Engineer: How does a binder cover exposed leucines while accommodating the acidic and basic side chains around them? That is the problem at this largely helical site on UPF0178 protein SAMN05421737_10767, from Shouchella.

The target is: MGTKRNQIVYVDADSCPVKEEIISLCETYECDVVFVCSYAHDLNAPAHIKIVQVDCHKEAVDLYILAAVKETDVCVTQDYGLASLLLMKGVYVVSPRGHRYDEKTMDEMLQSRYLSQKERRSGKKVRGGPKKFTAIERDRFKQNLASLLDGE

The starting minibinder, 89 residues long, is: QSKAEKKFDKILAKVYDEWIDLLFEKRKGKKSGDDDSEDFKKKIRKRIEKMLKEFRKVFDEAEEDGGHDDDELKFFEDSFEEVAEIILR

In silico complex, binder last:
């Protein structure tokens, strides 16, 4: 076990459906956890879990995480913009739906964001709401985060 | 919600979106062969400087309304400078 600095898992907590899984895995792997949110009233967490409530602005959550992370830390987020910036800092990034972000994924995410903005300006069709979060996605998240935390 | 607060919310979102667009443009520019890194970096620096000046002006107006302080301004400006360094890397 390392003695200099524990790996920290930062969580974009406003929209994270896997908080219990993160807490459990970080206890198993002896990693610190920081939940960052713009609203604290929805969070139920054990007393040893650090919760940081930032300004009401959603961008402040992202900027806090970006400023706080160190290389080798982990972030859990669905935000492609934040994920892209974190990858540039050498931080490991996992979505709550279980996929791990990497350089190839970053290029795809940035292109998708550009095309989506172009589609909205053209008045194209409105998609339906977000897909339900599934048990398969929860299991994939647990496996991928565990694999990441287990790395030597 | 005052007019100054609404302007602050809008400029904060605008700065964040501009940075992500700049990251996309930088990565696309590498592929398109117009990646003379000094000229490209100079152009990006100018866009960042213009945006930060606009942010500061809007922040100062919102601070006069009493909702913000200098510690918050330092947080945002330091964060924006760090993002700029990431983009220009």
């Amino acid at each position: 076990m390392g003695t200099k600095r524990n790996q920290i898992v930062y969580v974009d907590a406003d929209s994270c459906p896997v908080k219990e899984e993160i807490i459990s895995l970080c206890e198993t792997y002896e990693c610190d956890v920081v939940f960052v949110c713009s609203y604290a009233h929805d969070l139920n967490a054990p007393a040893h879990i650090k919760i940081v409530q930032v300004d009401c602005h959603k961008e402040a959550v992202d900027l806090y995480i970006l400023a706080a992370v160190k290389e080798t830390d982990v972030c859990v987020t669905q935000d492609y913009g934040l994920a892209s910036l974190l990858l540039m800092k050498g931080v490991y990034v996992v979505s709550p739906r279980g996929h791990r972000y990497d350089e190839k994924t970053m290029d795809e995410m940035l292109q998708s964001r550009y095309l989506s903005q172009k589609e909205r300006r053209s008045g194209k069709k409105v998609r339906g709401g977000p897909k339900k979060f599934t048990a398969i996605e929860r299991d994939r998240f647990k496996q991928n985060l565990a694999s990441l935390l287990d790395g030597e | 919600q005052s007019k100054a607060e609404k302007k602050f919310d809008k400029i904060l979102a605008k700065v964040y979106d501009e940075w992500i667009d700049l990251l996309f443009e930088k990565r696309k520019g590498k592929k398109s062969g117009d990646d003379d890194s000094e000229d490209f970096k100079k152009k990006i620096r100018k866009r960042i400087e213009k945006m930060l000046k606009e942010f500061r002006k809007v922040f100062d107006e919102a601070e006069e309304d009493g909702g913000h302080d200098d510690d918050e301004l330092k947080f945002f400006e330091d964060s924006f400078e760090e993002v700029a360094e990431i983009i220009l890397r």

Analyst: It meets the site with its first and third helices. All structures and binding effects here are computed, not measured. Each variant is compared with the parent, the best design so far.

Engineer: If F80Y were made in the binder's third helix, would binding suffer?

Analyst: Yes, it is predicted to suffer. Tyrosine rests against target Leu63 just as phenylalanine does, and binder Phe76 gains contact with target Ala60. The contacts don't explain the loss, though the added hydroxyl may be costly in nonpolar surroundings. Phe80 stays.

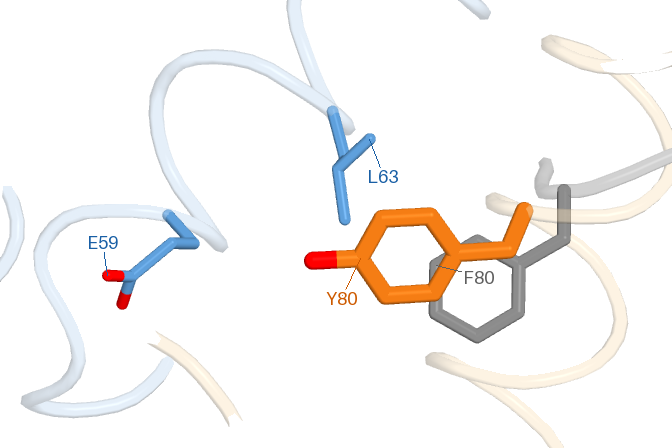
F80Y beside target Glu59 and Leu63, with the old side chain gray, the new one orange and target residues blue. The close-ups each come from a single predicted structure, whose polar contacts are dashed; some don't hold up in repeat predictions, and the text doesn't count them.

Engineer: In what direction, if any, would R27K in the first helix move binding?

Analyst: Downward, by prediction. Binder Arg27 forms salt bridges with target Glu103 and Asp107 and lies against Met106. Lysine keeps only the Asp107 bridge and leans on target Leu110 instead. Arginine's broad guanidinium group probably spans these acids better than a single amine, so it stays.

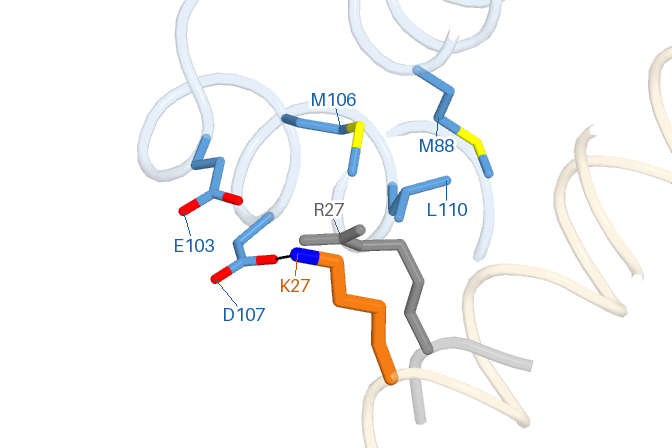
R27K with target Met88, Glu103, Met106, Asp107 and Leu110.

Engineer: Would F76N make the binder better?

Analyst: Probably not; it looks far worse in the predictions and is dropped. Phe76, on the binder's third helix, covers target Leu63. The asparagine variant cannot be placed reliably, so its contacts are unknown. A small polar amide may remove hydrophobic packing that supports the interface or the binder's own fold.

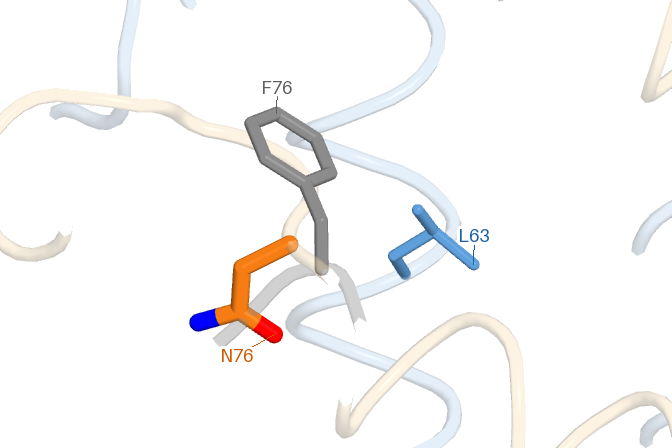
F76N laid onto the parent's pose, beside target Leu63.

Engineer: Should R89S go into the affinity-maturation round?

Analyst: It's optional; predicted binding seems unaffected. Arg89, the binder's last residue, hydrogen-bonds to the backbone of target Met88, while serine only grazes that residue. A bond from a potentially mobile chain end may be worth little. The parent stands.

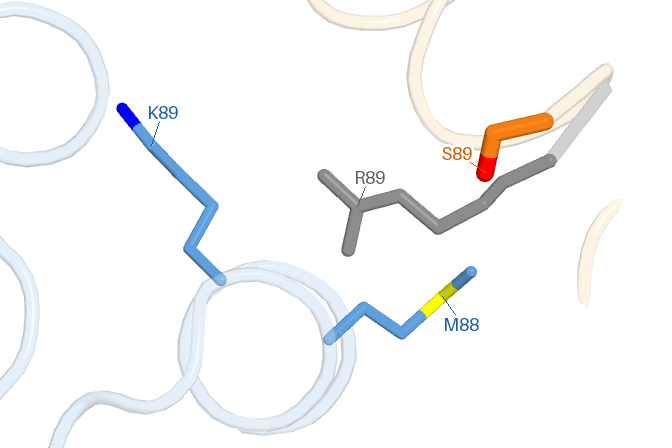
R89S with target Met88 and Lys89.

Engineer: Would binding suffer with F24S?

Analyst: Yes, it is expected to weaken. Phe24, on the binder's first helix, lies across target Leu110, Gln111 and Tyr114. Serine scarcely reaches Leu110, and presumably leaves bare a surface that suits a broad ring. Phe24 stays.

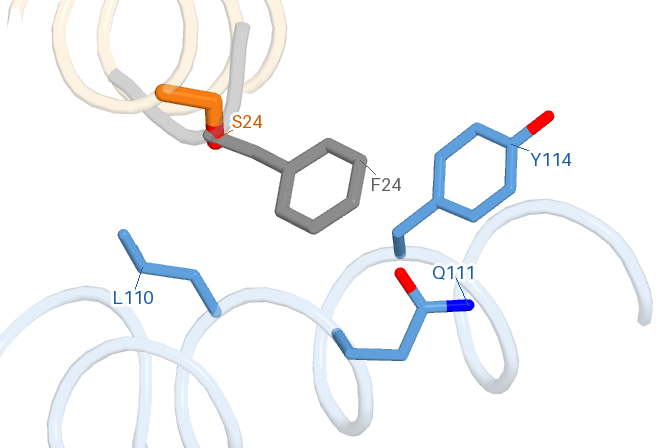
F24S with target Leu110, Gln111 and Tyr114.

Engineer: Which way, if any, would Y16M move binding?

Analyst: Upward, in the predictions. Tyr16, on the binder's first helix, contacts target Glu59 and hydrogen-bonds to Asp62. Methionine gives up that bond and settles against Asp62 and Leu63. Binder Ala13, Trp19 and Val83 gain contact with target Glu59, Leu85 and Leu66, respectively. Binder Phe75 and Ser79 leave target Leu63, and binder Glu72 no longer crowds the like-charged target Asp55. A slimmer, flexible side chain may let the helices seat better. Y16M joins the parent.

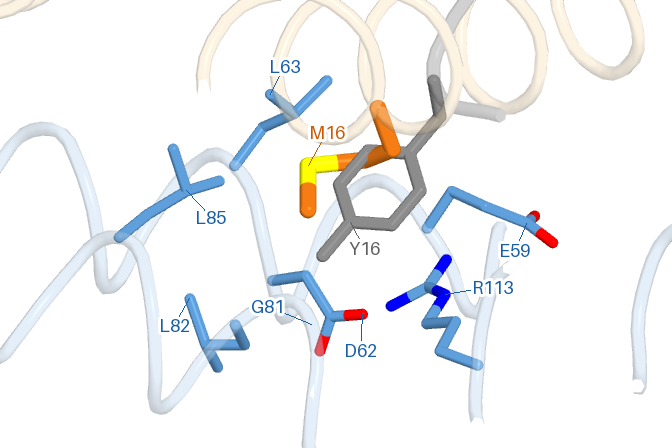
Y16M amid target residues including Glu59, Asp62, Leu63 and Leu85.

Engineer: Would I20L+V83M improve the binder?

Analyst: Probably, yes; modelled binding improves. On the binder's first helix, Leu20 keeps isoleucine's contacts with target Gly81, Leu85 and Arg113. On the third, Val83 touches target Leu66, whereas the longer methionine also reaches Leu85 and Lys89. Target Arg113 gains a backbone hydrogen bond with binder Asp17 and a salt bridge with binder Asp21. However, binder Lys31 loses its bridge to target Asp107, and binder Glu72 again approaches target Asp55. Fuller packing may outweigh those costs, but neither change can be credited alone. Both are carried forward.

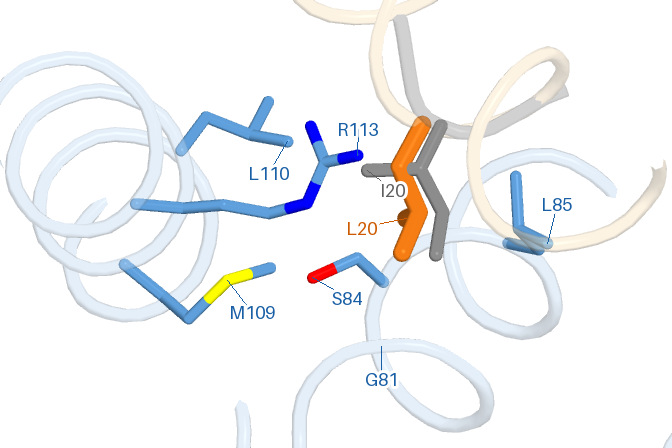
I20L with target Gly81, Ser84, Leu85, Met109, Leu110 and Arg113.

Engineer: Does F75Q belong in the maturation round?

Analyst: It's optional, as computed binding is about the same. Phe75, on the binder's third helix, rests on target Tyr64 and Ala67, while glutamine finds no lasting partner. Binder Leu12 also loses target Glu59, but binder Glu72 moves away from target Asp55, and that relief might offset the lost packing. The parent keeps Phe75.

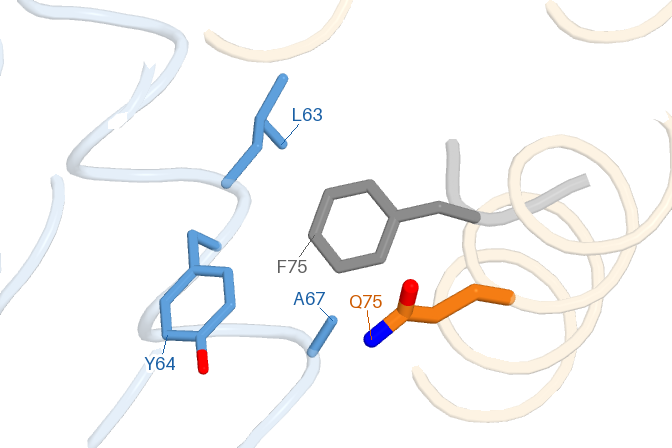
F75Q with target Leu63, Tyr64 and Ala67.

Engineer: If M83A+I86A were made, would binding suffer?

Analyst: Yes, the predicted loss is large. Together, binder Met83 and Ile86 cover target Leu66, Leu85, Met88 and Lys89. The alanines merely brush Leu66 and Lys89, and contacts around target Leu63 rearrange. Methyl groups seem too short to fill this patch, though the loss can't be divided between the positions. Neither change is kept.

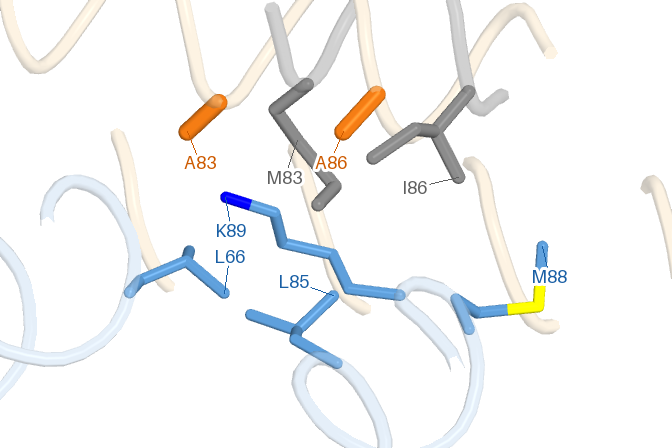
M83A+I86A with target Leu66, Leu85, Met88 and Lys89.

Engineer: In what direction, if any, would F8Y shift binding?

Analyst: The prediction points upward. Phe8, early in the binder's first helix, lies against target His57, whereas tyrosine only skims target Asp55. Binder Val15 gains target Leu63 and binder Leu23 gains target Met106, but binder Leu12 loses target Glu59 and binder Glu5 nears the like-charged Asp55. Tyrosine's own contacts don't explain the gain; a small shift of the helix might. F8Y enters the parent.

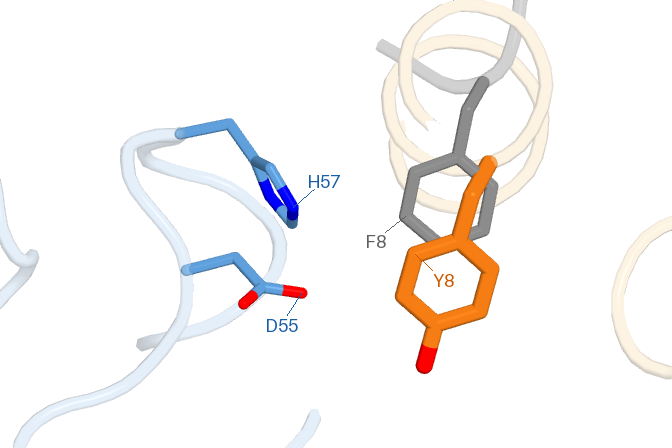
F8Y with target Asp55 and His57.

Engineer: Would F75H make a better binder?

Analyst: Probably not; predicted binding looks worse. In this parent, binder Phe75 spans target Tyr64, Ala67 and Ala68, while histidine retains only Ala67. Lost coverage is plausible but can't be the whole explanation, since glutamine is tolerated in an earlier parent. The ring may matter more in the present arrangement, and it stays.

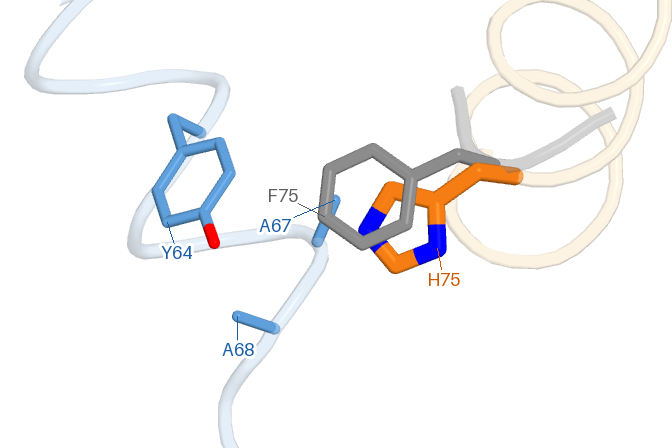
F75H with target Tyr64, Ala67 and Ala68.

Engineer: Should H68K be included in affinity maturation?

Analyst: Optional again; binding is expected to stay level. His68, in a binder loop, hardly meets target Asp55. Lysine forms a salt bridge with it, and binder Glu5 no longer sits close to that acid. An exposed ion pair may only just repay the cost of shedding water and restraining a side chain. The parent is unchanged.

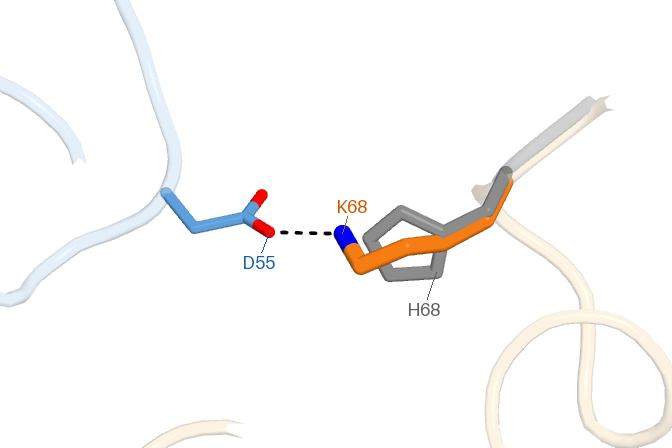
H68K with target Asp55.

Engineer: Would E5D+Y8L hurt binding?

Analyst: Yes, modelled binding falls. Binder Glu5 and Tyr8 both lie near target Asp55, but neither replacement holds a target contact, and binder Val15 loses target Leu63. Separating like charges should help, so losing the ring is a reasonable suspect, although aspartate also favors helices less than glutamate. The effects aren't separated, and both changes are dropped.

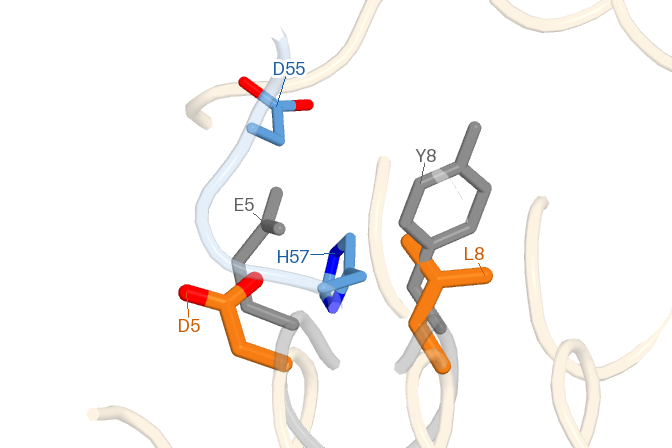
E5D+Y8L with target Asp55 and His57.

Engineer: Where, if anywhere, would A13T move binding?

Analyst: Nowhere; it is predicted to stay put. On the binder's first helix, alanine and threonine both touch target Glu59. The extra bulk and hydroxyl find no new partner, and binder Val15 loses target Leu63 without evident cost. Ala13 stays.

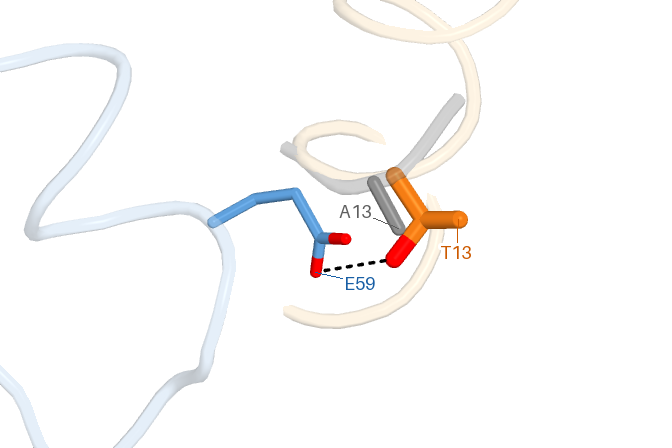
A13T with target Glu59.

Engineer: Would D17N+F24Y make the binder better?

Analyst: Probably not; computed binding looks unchanged. Binder Asn17 replaces aspartate's salt bridge to target Arg113 with a hydrogen bond and preserves the backbone bond. Binder Tyr24 keeps target Leu110 and Tyr114 but loses Gln111. A neutral partner may suffice for Arg113, perhaps because binder Asp21 still supplies a charge. Neither change is adopted.

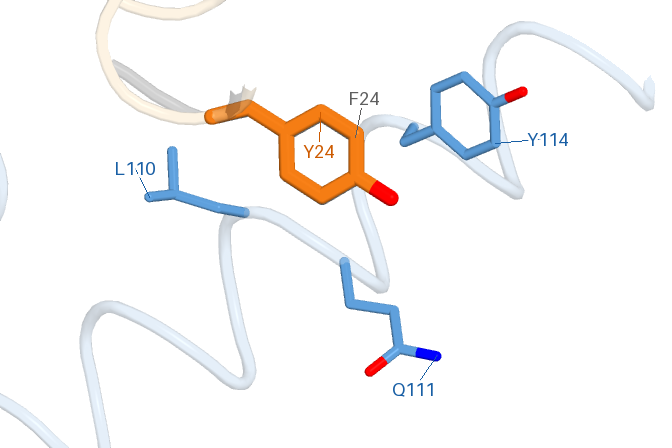
F24Y from the paired variant, with target Leu110, Gln111 and Tyr114.

Engineer: Should F24Y alone go into the maturation round?

Analyst: It's optional, with no clear effect on predicted binding. Like phenylalanine, tyrosine covers target Leu110, Gln111 and Tyr114, while binder Glu5 moves away from target Asp55. Set beside the serine variant, this suggests that the ring matters and the hydroxyl is merely tolerated. The parent keeps Phe24.

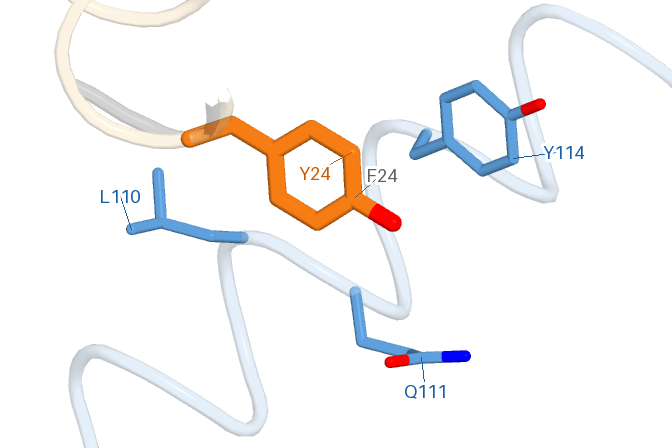
F24Y alone, with target Leu110, Gln111 and Tyr114.

Engineer: Which design comes out best overall?

Analyst: The one carrying F8Y+Y16M+I20L+V83M. It is predicted to bind far better than the start, with a confidently modelled interface.

Its sequence is: QSKAEKKYDKILAKVMDEWLDLLFEKRKGKKSGDDDSEDFKKKIRKRIEKMLKEFRKVFDEAEEDGGHDDDELKFFEDSFEEMAEIILR

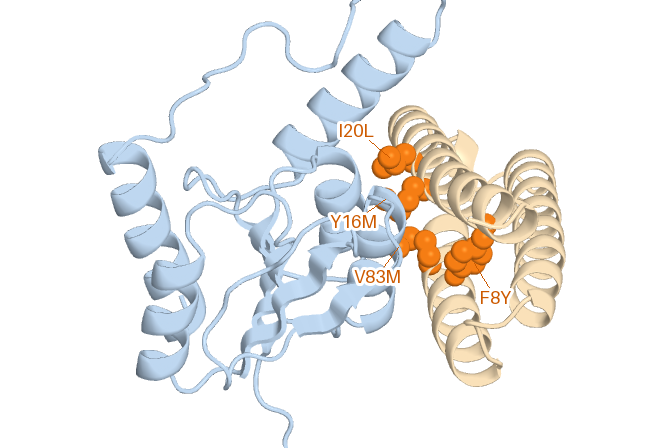
The final complex, with the target pale blue, the binder pale orange and the side chains of F8Y+Y16M+I20L+V83M as orange spheres.

Engineer: What does this target want from a binder?

Analyst: The predictions favor broad nonpolar coverage with polar partners at its edge. On the binder's first helix, that means flexible Met16 against target Leu63 and Leu85, aliphatic Leu20 near target Gly81, and an aromatic ring at position 24 over target Leu110 and Tyr114. On the third, they favor phenylalanine at 75, 76 and 80, and the bulky pair Met83 and Ile86 over the patch around target Leu85 and Met88.

At the edge, they favor binder Arg27 for target Glu103 and Asp107, accept an acid or amide at binder position 17 for target Arg113, and prefer binder Tyr8 for unclear reasons. They argue against small side chains at the hydrophobic anchors, histidine at 75, tyrosine at 80 and lysine at 27. An added peripheral salt bridge brings no predicted gain, and a hydrogen bond can be worth giving up when the surrounding packing improves.